Editing a nanobody against a Pseudonocardia STAS domain-containing protein

The target, a STAS domain-containing protein from Pseudonocardia: MRSRHRPARLDPVTVTTMALPETTGTSRPHMYRLATDALYATAFRLPSGRLVVSCLGAVDSASAAALDTFLRELIGPTRYVVLDLSGVEHLGTAAIETLVAVGRGGTRVRVRRGRTREVHRALAGSGALTVLEDG

The starting binder, a 120-residue nanobody: EVQLVESGGGLVQPGGSLRLSCTTSTSISSLYNIGWYRQAPGKQRELVASIGDDDNANYADSMKGRFTISRDNARNTVFLEMNNLTTEDTAVYYCNAYLLTEDDDLDTYWGQGTQVTVSS

Co-folded model of the target and the binder:
């Protein structure tokens, strides 16, 4: 039985202000999400304009293509991405190539790896850290 | 360094309500995008709701109208009020937050999770 395969979805999660008596707010930057079979990612902007992208699961070759599109559509004028990979179990070669290409394209990419040995080994062994910033 | 502790999960019948709490070991005014994620069996972890430093809330579309996120800065606690629960809401619910350090670093913190089970 073939699993349902779908292209990457770029679904904005619209910021909804919930009225509390003392906490009436204003619109904040949209949160966006990407969901593939293997990868769930969210993105939001800091007040500085930096894009924070949190990835959960695995970035295989199909998810890497989706992630590439997601990043290219969301990188703003500051061209600064904090990429939180702490929830990633597997980071494939195509994913690393995608991130390196983003960094070489003039975007500052700062990677937060957490404690995942697989991701650490993949980044260190690939030479990607000559382009990406490891925090 | 920052600890997030979830509580308030449990067993509830369809149509019921629960309130989850996430208590932080630091001032929640220092944290960015404090939020709730959930992971149902066999599914990816997904956003439920988040709240910013100006109390703007952000909800996944399927949760709008049923769930409300709020915070109490004095108690360092973020709440998720869940109403009209269905079996599709059965999951482990996790609290997540980001801390911006002086060096433009963004540290990510997760709680250990609290189980919510909706069953008749």
């Amino acid at each position: 039985m073939r699993s349902r395969h779908r292209p990457a979805r770029l679904d904005p999660v619209t910021v909804t202000t919930m009225a509390l008596p003392e906490t009436t707010g204003t619109s904040r930057p949209h949160m966006y999400r990407l969901a593939t079979d293997a990868l769930y990612a969210t993105a939001f902007r800091l007040p500085s304009g930096r894009l924070v992208v949190s990835c959960l699961g695995a970035v295989d070759s199909a998810s890497a293509a989706a992630l590439d599109t997601f990043l290219r559509e969301l990188i703003g004028p500051t061209r600064y991405v904090v990429l939180d990979l702490s929830g990633v179990e597997h980071l494939g070669t195509a994913a690393i190539e995608t991130l390196v290409a983003v960094g070489r394209g003039g975007t500052r990419v700062r990677v937060r790896r957490g404690r995942t040995r697989e991701v650490h080994r993949a980044l260190a062994g690939s030479g990607a850290l000559t382009v990406l910033e490891d925090g | 360094e920052v600890q997030l502790v979830e509580s308030g999960g449990g067993l509830v019948q369809p149509g019921g309500s629960l309130r989850l709490s996430c208590t932080t070991s630091t001032s929640i005014s220092s944290l960015y995008n404090i939020g709730w994620y959930r992971q149902a069996p066999g599914k990816q972890r997904e956003l439920v709701a988040s709240i910013g430093d100006d109390d703007n809330a952000n909800y996944a579309d399927s949760m709008k109208g049923r769930f409300t996120i709020s915070r109490d800065n004095a108690r360092n606690t973020v709440f998720l009020e869940m109403n009209n629960l269905t079996t599709e809401d059965t999951a482990v619910y996790y609290c997540n937050a980001y801390l911006l350090t002086e060096d433009d670093d963004l540290d990510t913190y997760w709680g250990q999770g609290t189980q919510v089970t909706v069953s008749s």

The site centred on the target's strands, where Y40, F44, L46, V52 and L56 offered nonpolar surface alongside polar T42, S54 and D84. The binder's framework lay against target Y40 and L56, CDR1 against target F44 and L46, and CDR2 against neighbouring loops. CDR3 crossed the strands and brought its aspartates to target R50, R110 and R112.

Numbering is sequential along each chain rather than by an antibody scheme, and residues belong to the binder unless marked as the target's. All structures and binding outcomes here were predicted from modeled interfaces, and none was measured.

The first design was N58E + D104T. N58 in CDR2 had rested against target V13 and M31, while D104 in CDR3 had made a salt bridge and a backbone hydrogen bond to target R50. When the pair was modeled, the complex was destabilized, so the starting sequence remained the working design. No reliable pose emerged. Losing the salt bridge or putting a charge beside nonpolar residues could each have been responsible.

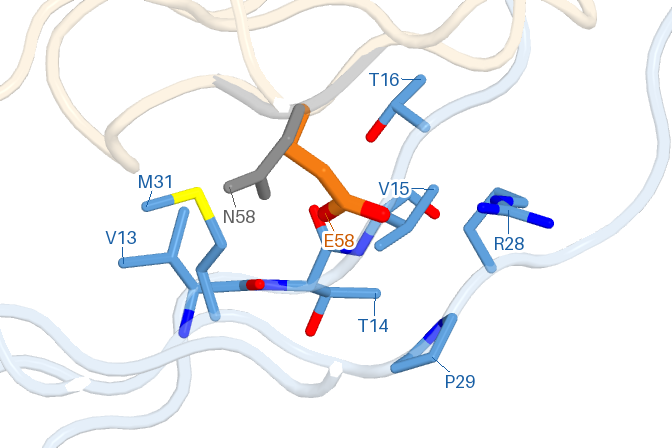
N58E laid onto the earlier pose near target V13 and M31, with the old side chain gray, the new one orange and target residues blue. Throughout, dashed lines are the polar contacts of just the one model drawn; some don't hold up in repeat predictions, and the text doesn't count them.

N56D + N58D replaced CDR2 asparagines that had touched target R28 (N56) and target V13 and M31 (N58). Predicted binding went down against the working design, and the binder could not be placed with confidence. Both designs with an acid at position 58 had now lost ground, which hinted that its nonpolar surroundings disfavored charge, though neither isolated that edit.

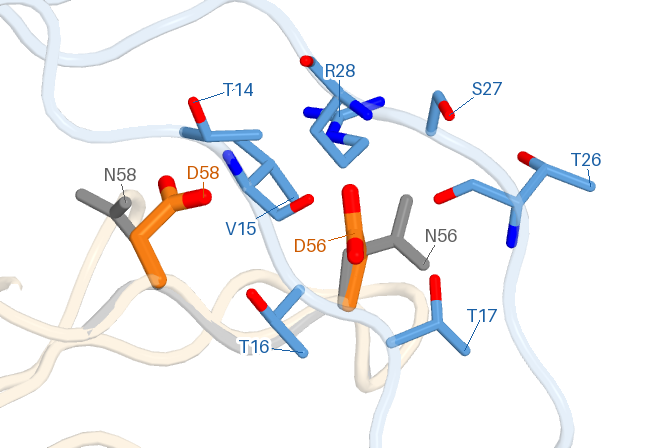
N56D + N58D laid onto the earlier pose, near target V15, T16 and R28.

Y98W + T108I changed CDR3 where it crossed the strands. Y98 had contacted target F44, V52 and D84 and hydrogen bonded to target S54 and D84, while T108 had touched and hydrogen bonded to target D84. Scoring suggested far better binding, and this became the working design.

In a shifted pose, W98 covered target T42, F44, V52 and S54, and I108 lay against target S54 and D84. Y32 also reached target F44 and Y37 reached target Y40, while D104 lost its salt bridge. Broader nonpolar coverage probably outweighed the lost hydrogen bonds, but the credit belonged to the pair.

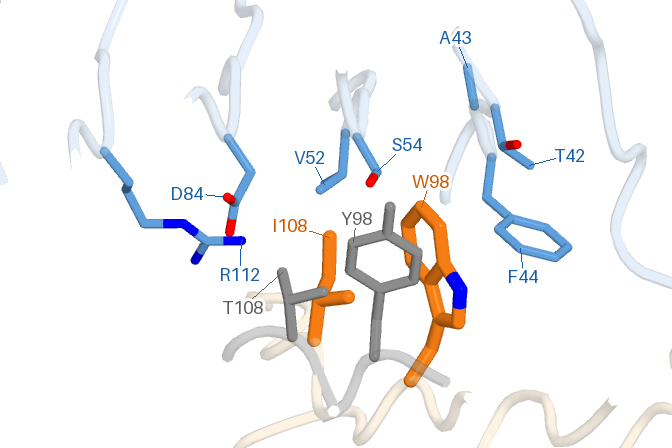
Y98W + T108I with target T42, F44, V52, S54 and D84.

Next came S50M + L100M. S50 in CDR2 had only grazed target M31, and L100 in CDR3 had leaned on target L46. The pair was predicted to be strongly unfavorable for binding and gave no dependable pose. Methionine may have been too long for position 50, or a poorer fit than branched leucine at position 100.

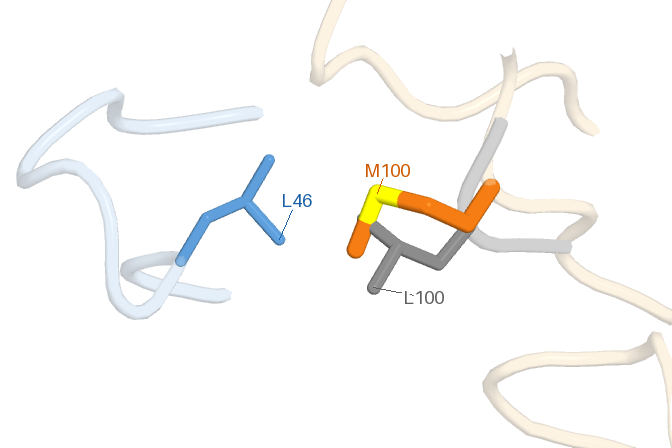
L100M beside target L46.

S50F + N56Q enlarged CDR2 residues that lightly brushed target M31 and R28, respectively. In this binder, the edits sharply reduced predicted binding. The pose was uncertain, but crowding from a ring in place of a small serine was a plausible cause.

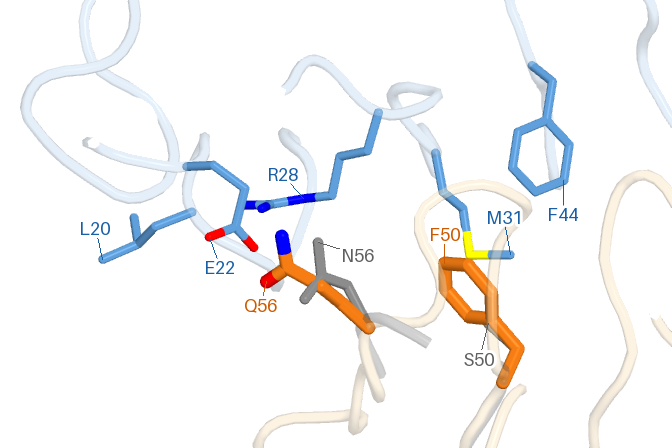
S50F + N56Q laid onto the earlier pose, near target R28, M31 and F44.

In N33P + L100E, the old residues had sat against target F44 (N33) and target L46 (L100). The modeled complex was greatly destabilized, with no trustworthy placement of the binder. Proline could have distorted the CDR1 backbone, and glutamate would be a poor partner for a leucine.

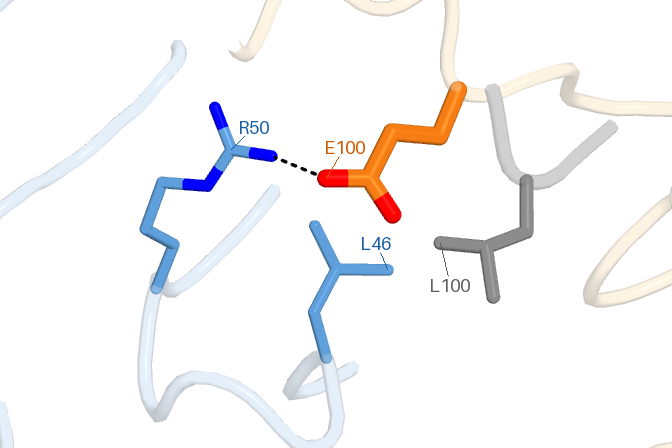
L100E with target L46 and R50.

L106D changed a CDR3 leucine that had nestled against target L46 and V52 while its backbone hydrogen bonded to target R112. Computed binding fell far below the working design, and no clear pose formed. Despite the nearby arginine, this side chain faced nonpolar residues, where burying a carboxylate was probably costly.

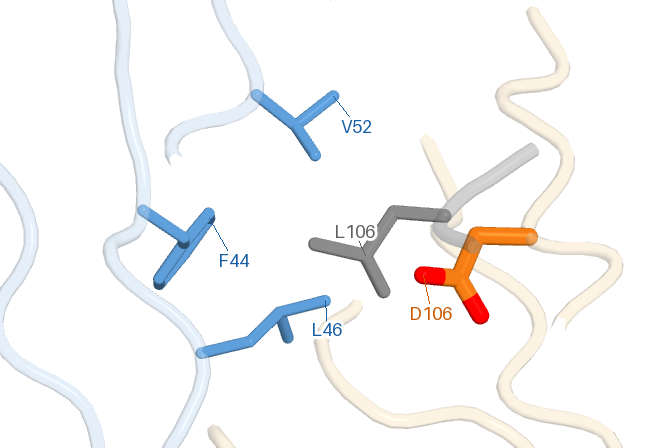
L106D laid onto the earlier pose, beside target F44, L46 and V52.

D104F replaced the aspartate that now hydrogen bonded to target S48 and, through its backbone, to target R50. Scoring suggested much poorer binding. The binder adopted a different pose, with F104 on target T42, S54, C55 and L56. The ring seemed to compete for surface that W98 and the framework had already covered.

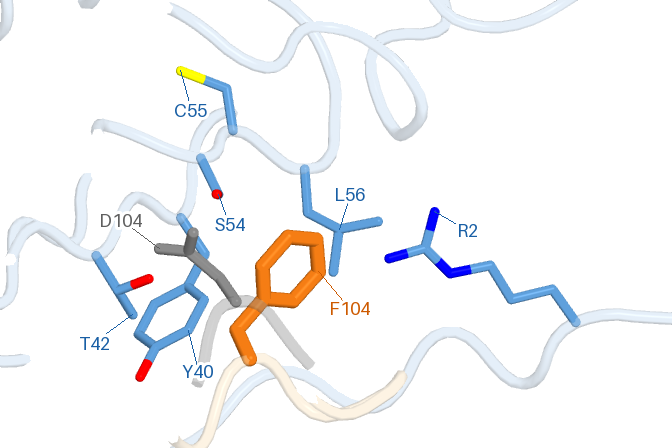
D104F with the old binder laid onto the new pose, near target T42, S54, C55 and L56.

Y32L swapped out a CDR1 ring that had spanned target P29, F44 and L46. It was predicted to be highly unfavorable for binding and left the pose unresolved. Hydrophobicity alone was apparently insufficient here, perhaps because leucine lacks tyrosine's reach and flat face.

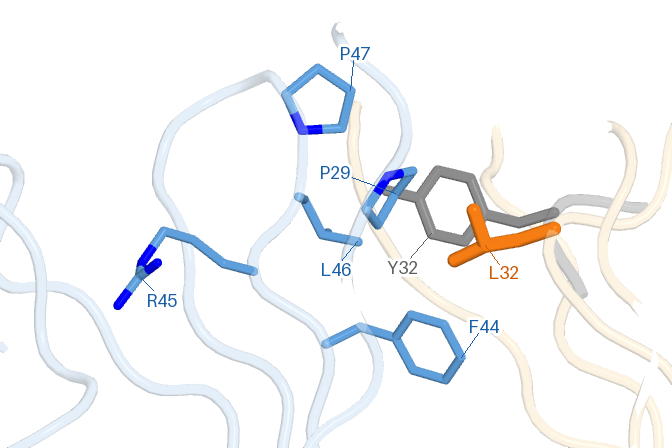
Y32L among target P29, F44 and L46.

W98R replaced the indole lying across target T42, F44, V52 and S54. This edit greatly reduced predicted binding. R98 still touched target F44 and hydrogen bonded to target T42 and S54, and D61 gained a salt bridge to target R33. However, position 98 no longer met target V52, Y37 lost its hydrogen bond to target T42, and I108 left target S54. The new polar contacts probably could not repay the loss of a broad ring and the cost of partly burying a charge.

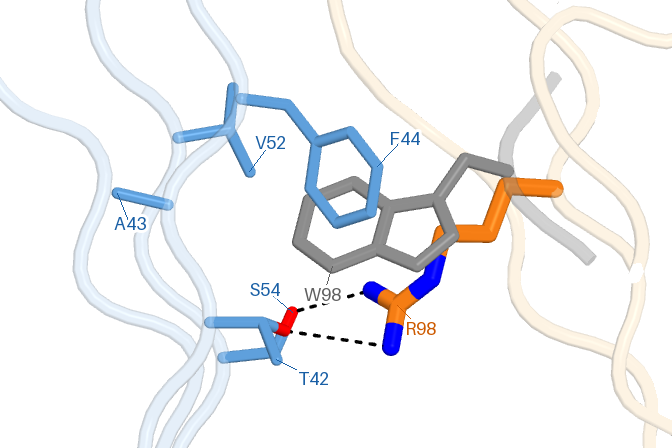
W98R with target T42, F44, V52 and S54.

D104Y returned to the aspartate that bonded to target S48 and R50. When it was modeled, the complex was destabilized. In a different pose, Y104 lay against target R4, Y40, S54, C55 and L56, hydrogen bonding to target R4 and the backbone of target C55. Those bonds may explain why it cost less than phenylalanine, but both rings went with a less favorable arrangement.

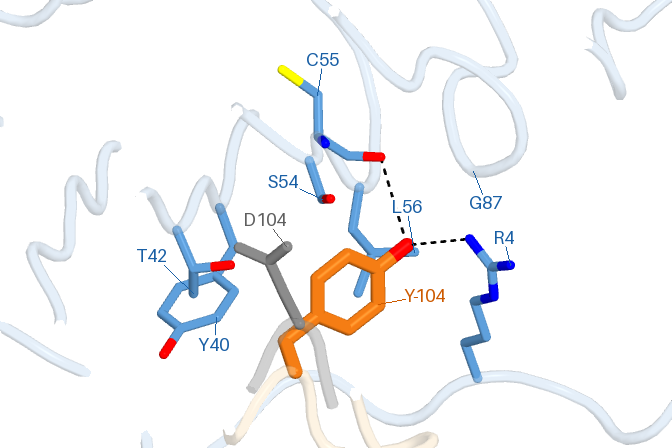
D104Y with the old binder laid onto the new pose, near target R4, Y40, C55 and L56.

Y32E + S50L changed the tyrosine on target P29, F44 and L46 and the serine at the edge of target M31. Predicted binding dropped steeply against the working design, without a credible pose. Losing the ring had been costly even alone, so Y32E could have sufficed. Every larger residue at position 50 had also fared badly, though always alongside another edit.

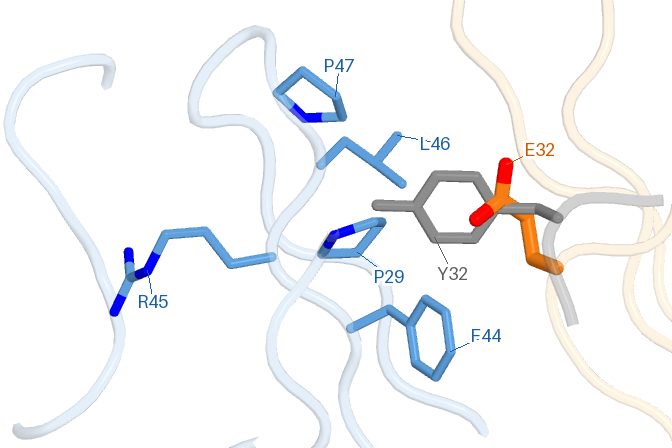
Y32E near target P29, F44 and L46.

D54K reversed the charge of a CDR2 residue in marginal contact with target R28 and P29. Scoring suggested better binding, and the edit joined Y98W + T108I in the working design. K54 made no lasting target contact, while framework Q44 gained a hydrogen bond to the backbone of target A38. The local contacts did not explain the gain, particularly since an acid would seem the more natural neighbour for an arginine.

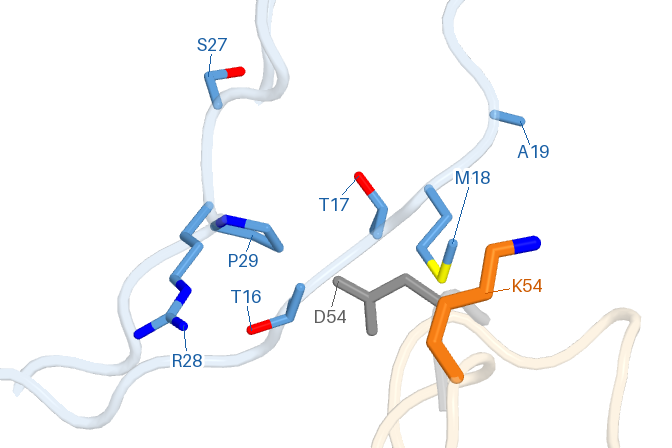
D54K near target S27, R28 and P29.

G52L + N56M altered CDR2 positions that had no persistent target contact in this working design. The pair was computed to be very unfavorable for binding. The pose shifted, with L52 meeting target P29, H30 and F44, M56 meeting target R28, and D55 forming a salt bridge to that arginine. Meanwhile W98 lost target T42 and I108 lost target S54. The added loop contacts appeared to come at the expense of more valuable ones on the strands.

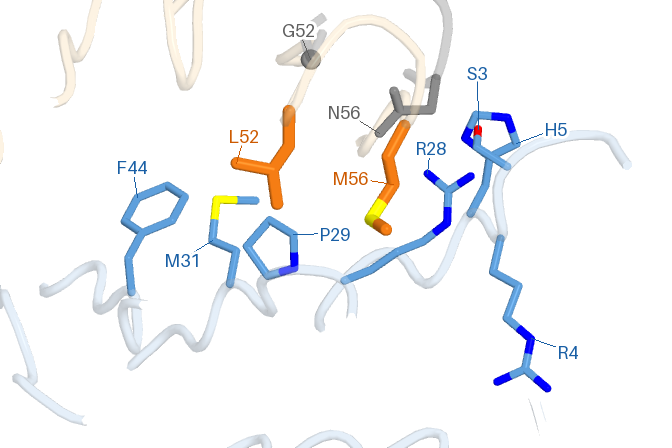
G52L + N56M with target R28, P29, M31 and F44.

W98F + I108T shrank the ring covering target T42, F44, V52 and S54 and restored threonine where isoleucine had touched target S54 and D84. In this binder, the edits cut predicted binding severely. After a shift in pose, F98 reached only target F44, and T108 scarcely met target D84. Phenylalanine offered neither tryptophan's area nor tyrosine's hydroxyl, a likely handicap, although the change at position 108 may have contributed.

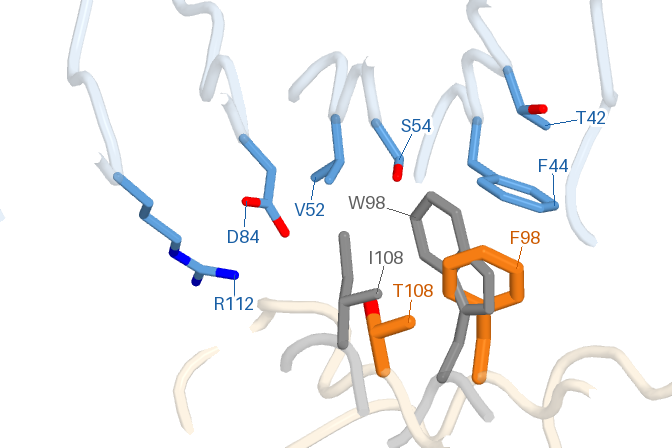
W98F + I108T with target T42, F44, V52, S54 and D84.

I34V trimmed a carbon from a CDR1 residue with no consistent target contact. The modeled complex was strongly destabilized, and its pose was unreliable. Contacts offered no explanation. This position usually points into the nanobody core, so isoleucine may have supported the loop carrying Y32 and N33.

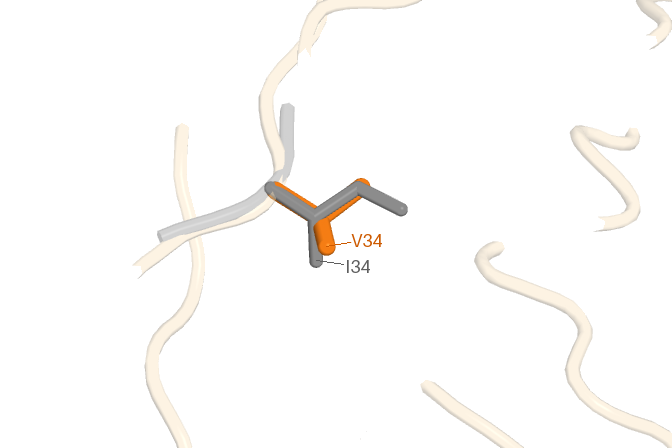
I34V laid onto the earlier pose, with no target residue close enough to draw.

Y59F + L99K changed a CDR2 tyrosine that skimmed target R33 and a CDR3 leucine with no regular target contact. Predicted binding went up against the working design, and both edits were kept. The pose shifted, and the F59 backbone hydrogen bonded to target R33, while K99 found no steady partner. Y37 gained packing against target T42 and L47 against target M31, while Q44 lost hydrogen bonds to the backbone of target A38 and L39. Better seating of the framework may have helped, but neither edit could be credited alone.

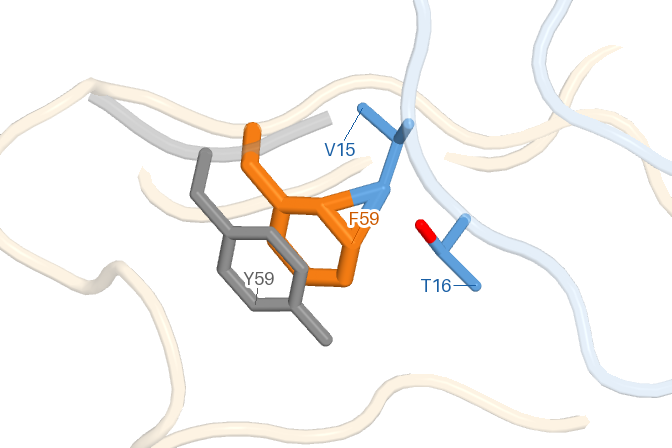
Y59F near target V15 and T16.

The best design overall carried D54K + Y59F + Y98W + L99K + T108I. It had a confidently modeled interface and was predicted to bind far better than the start.

Its sequence: EVQLVESGGGLVQPGGSLRLSCTTSTSISSLYNIGWYRQAPGKQRELVASIGDKDNANFADSMKGRFTISRDNARNTVFLEMNNLTTEDTAVYYCNAWKLTEDDDLDIYWGQGTQVTVSS

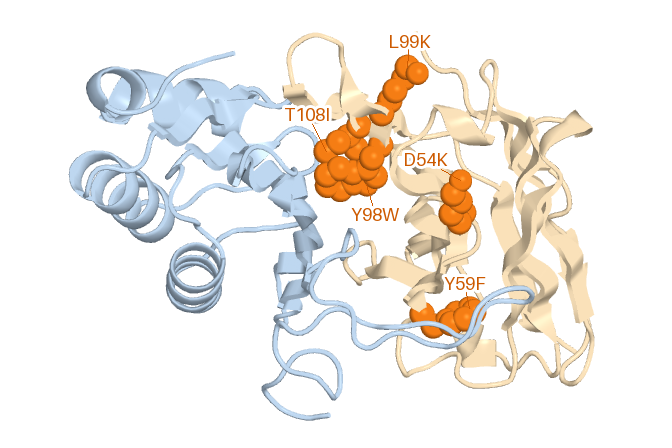
The whole final complex, with the target pale blue, the binder pale orange and the side chains that differ from the start as orange spheres.

For this target, the predictions favored broad nonpolar coverage of the strands. That meant tryptophan at 98 over target T42, F44, V52 and S54, paired with isoleucine at 108, plus tyrosine at 32 and leucine at 106 around target F44 and L46. Leucine at 100 probably belonged to the same patch, though it was never edited alone. Framework Y37, L47 and W110 covered target Y40 and L56, and D105 and D107 paired with the target's R110 and R112 patch, but none of these was varied.

The predictions also favored keeping aspartate at 104 and isoleucine at 34 and, less certainly, small residues at 50 and 52 and no acid at 58. They accommodated lysines at 54 and 99, away from steady contact, and phenylalanine at 59. They disfavored charge at 98 or 106, loss of the ring at 32, a ring at 104, and extra CDR2 bulk that gained loop contacts while loosening CDR3 from the strands.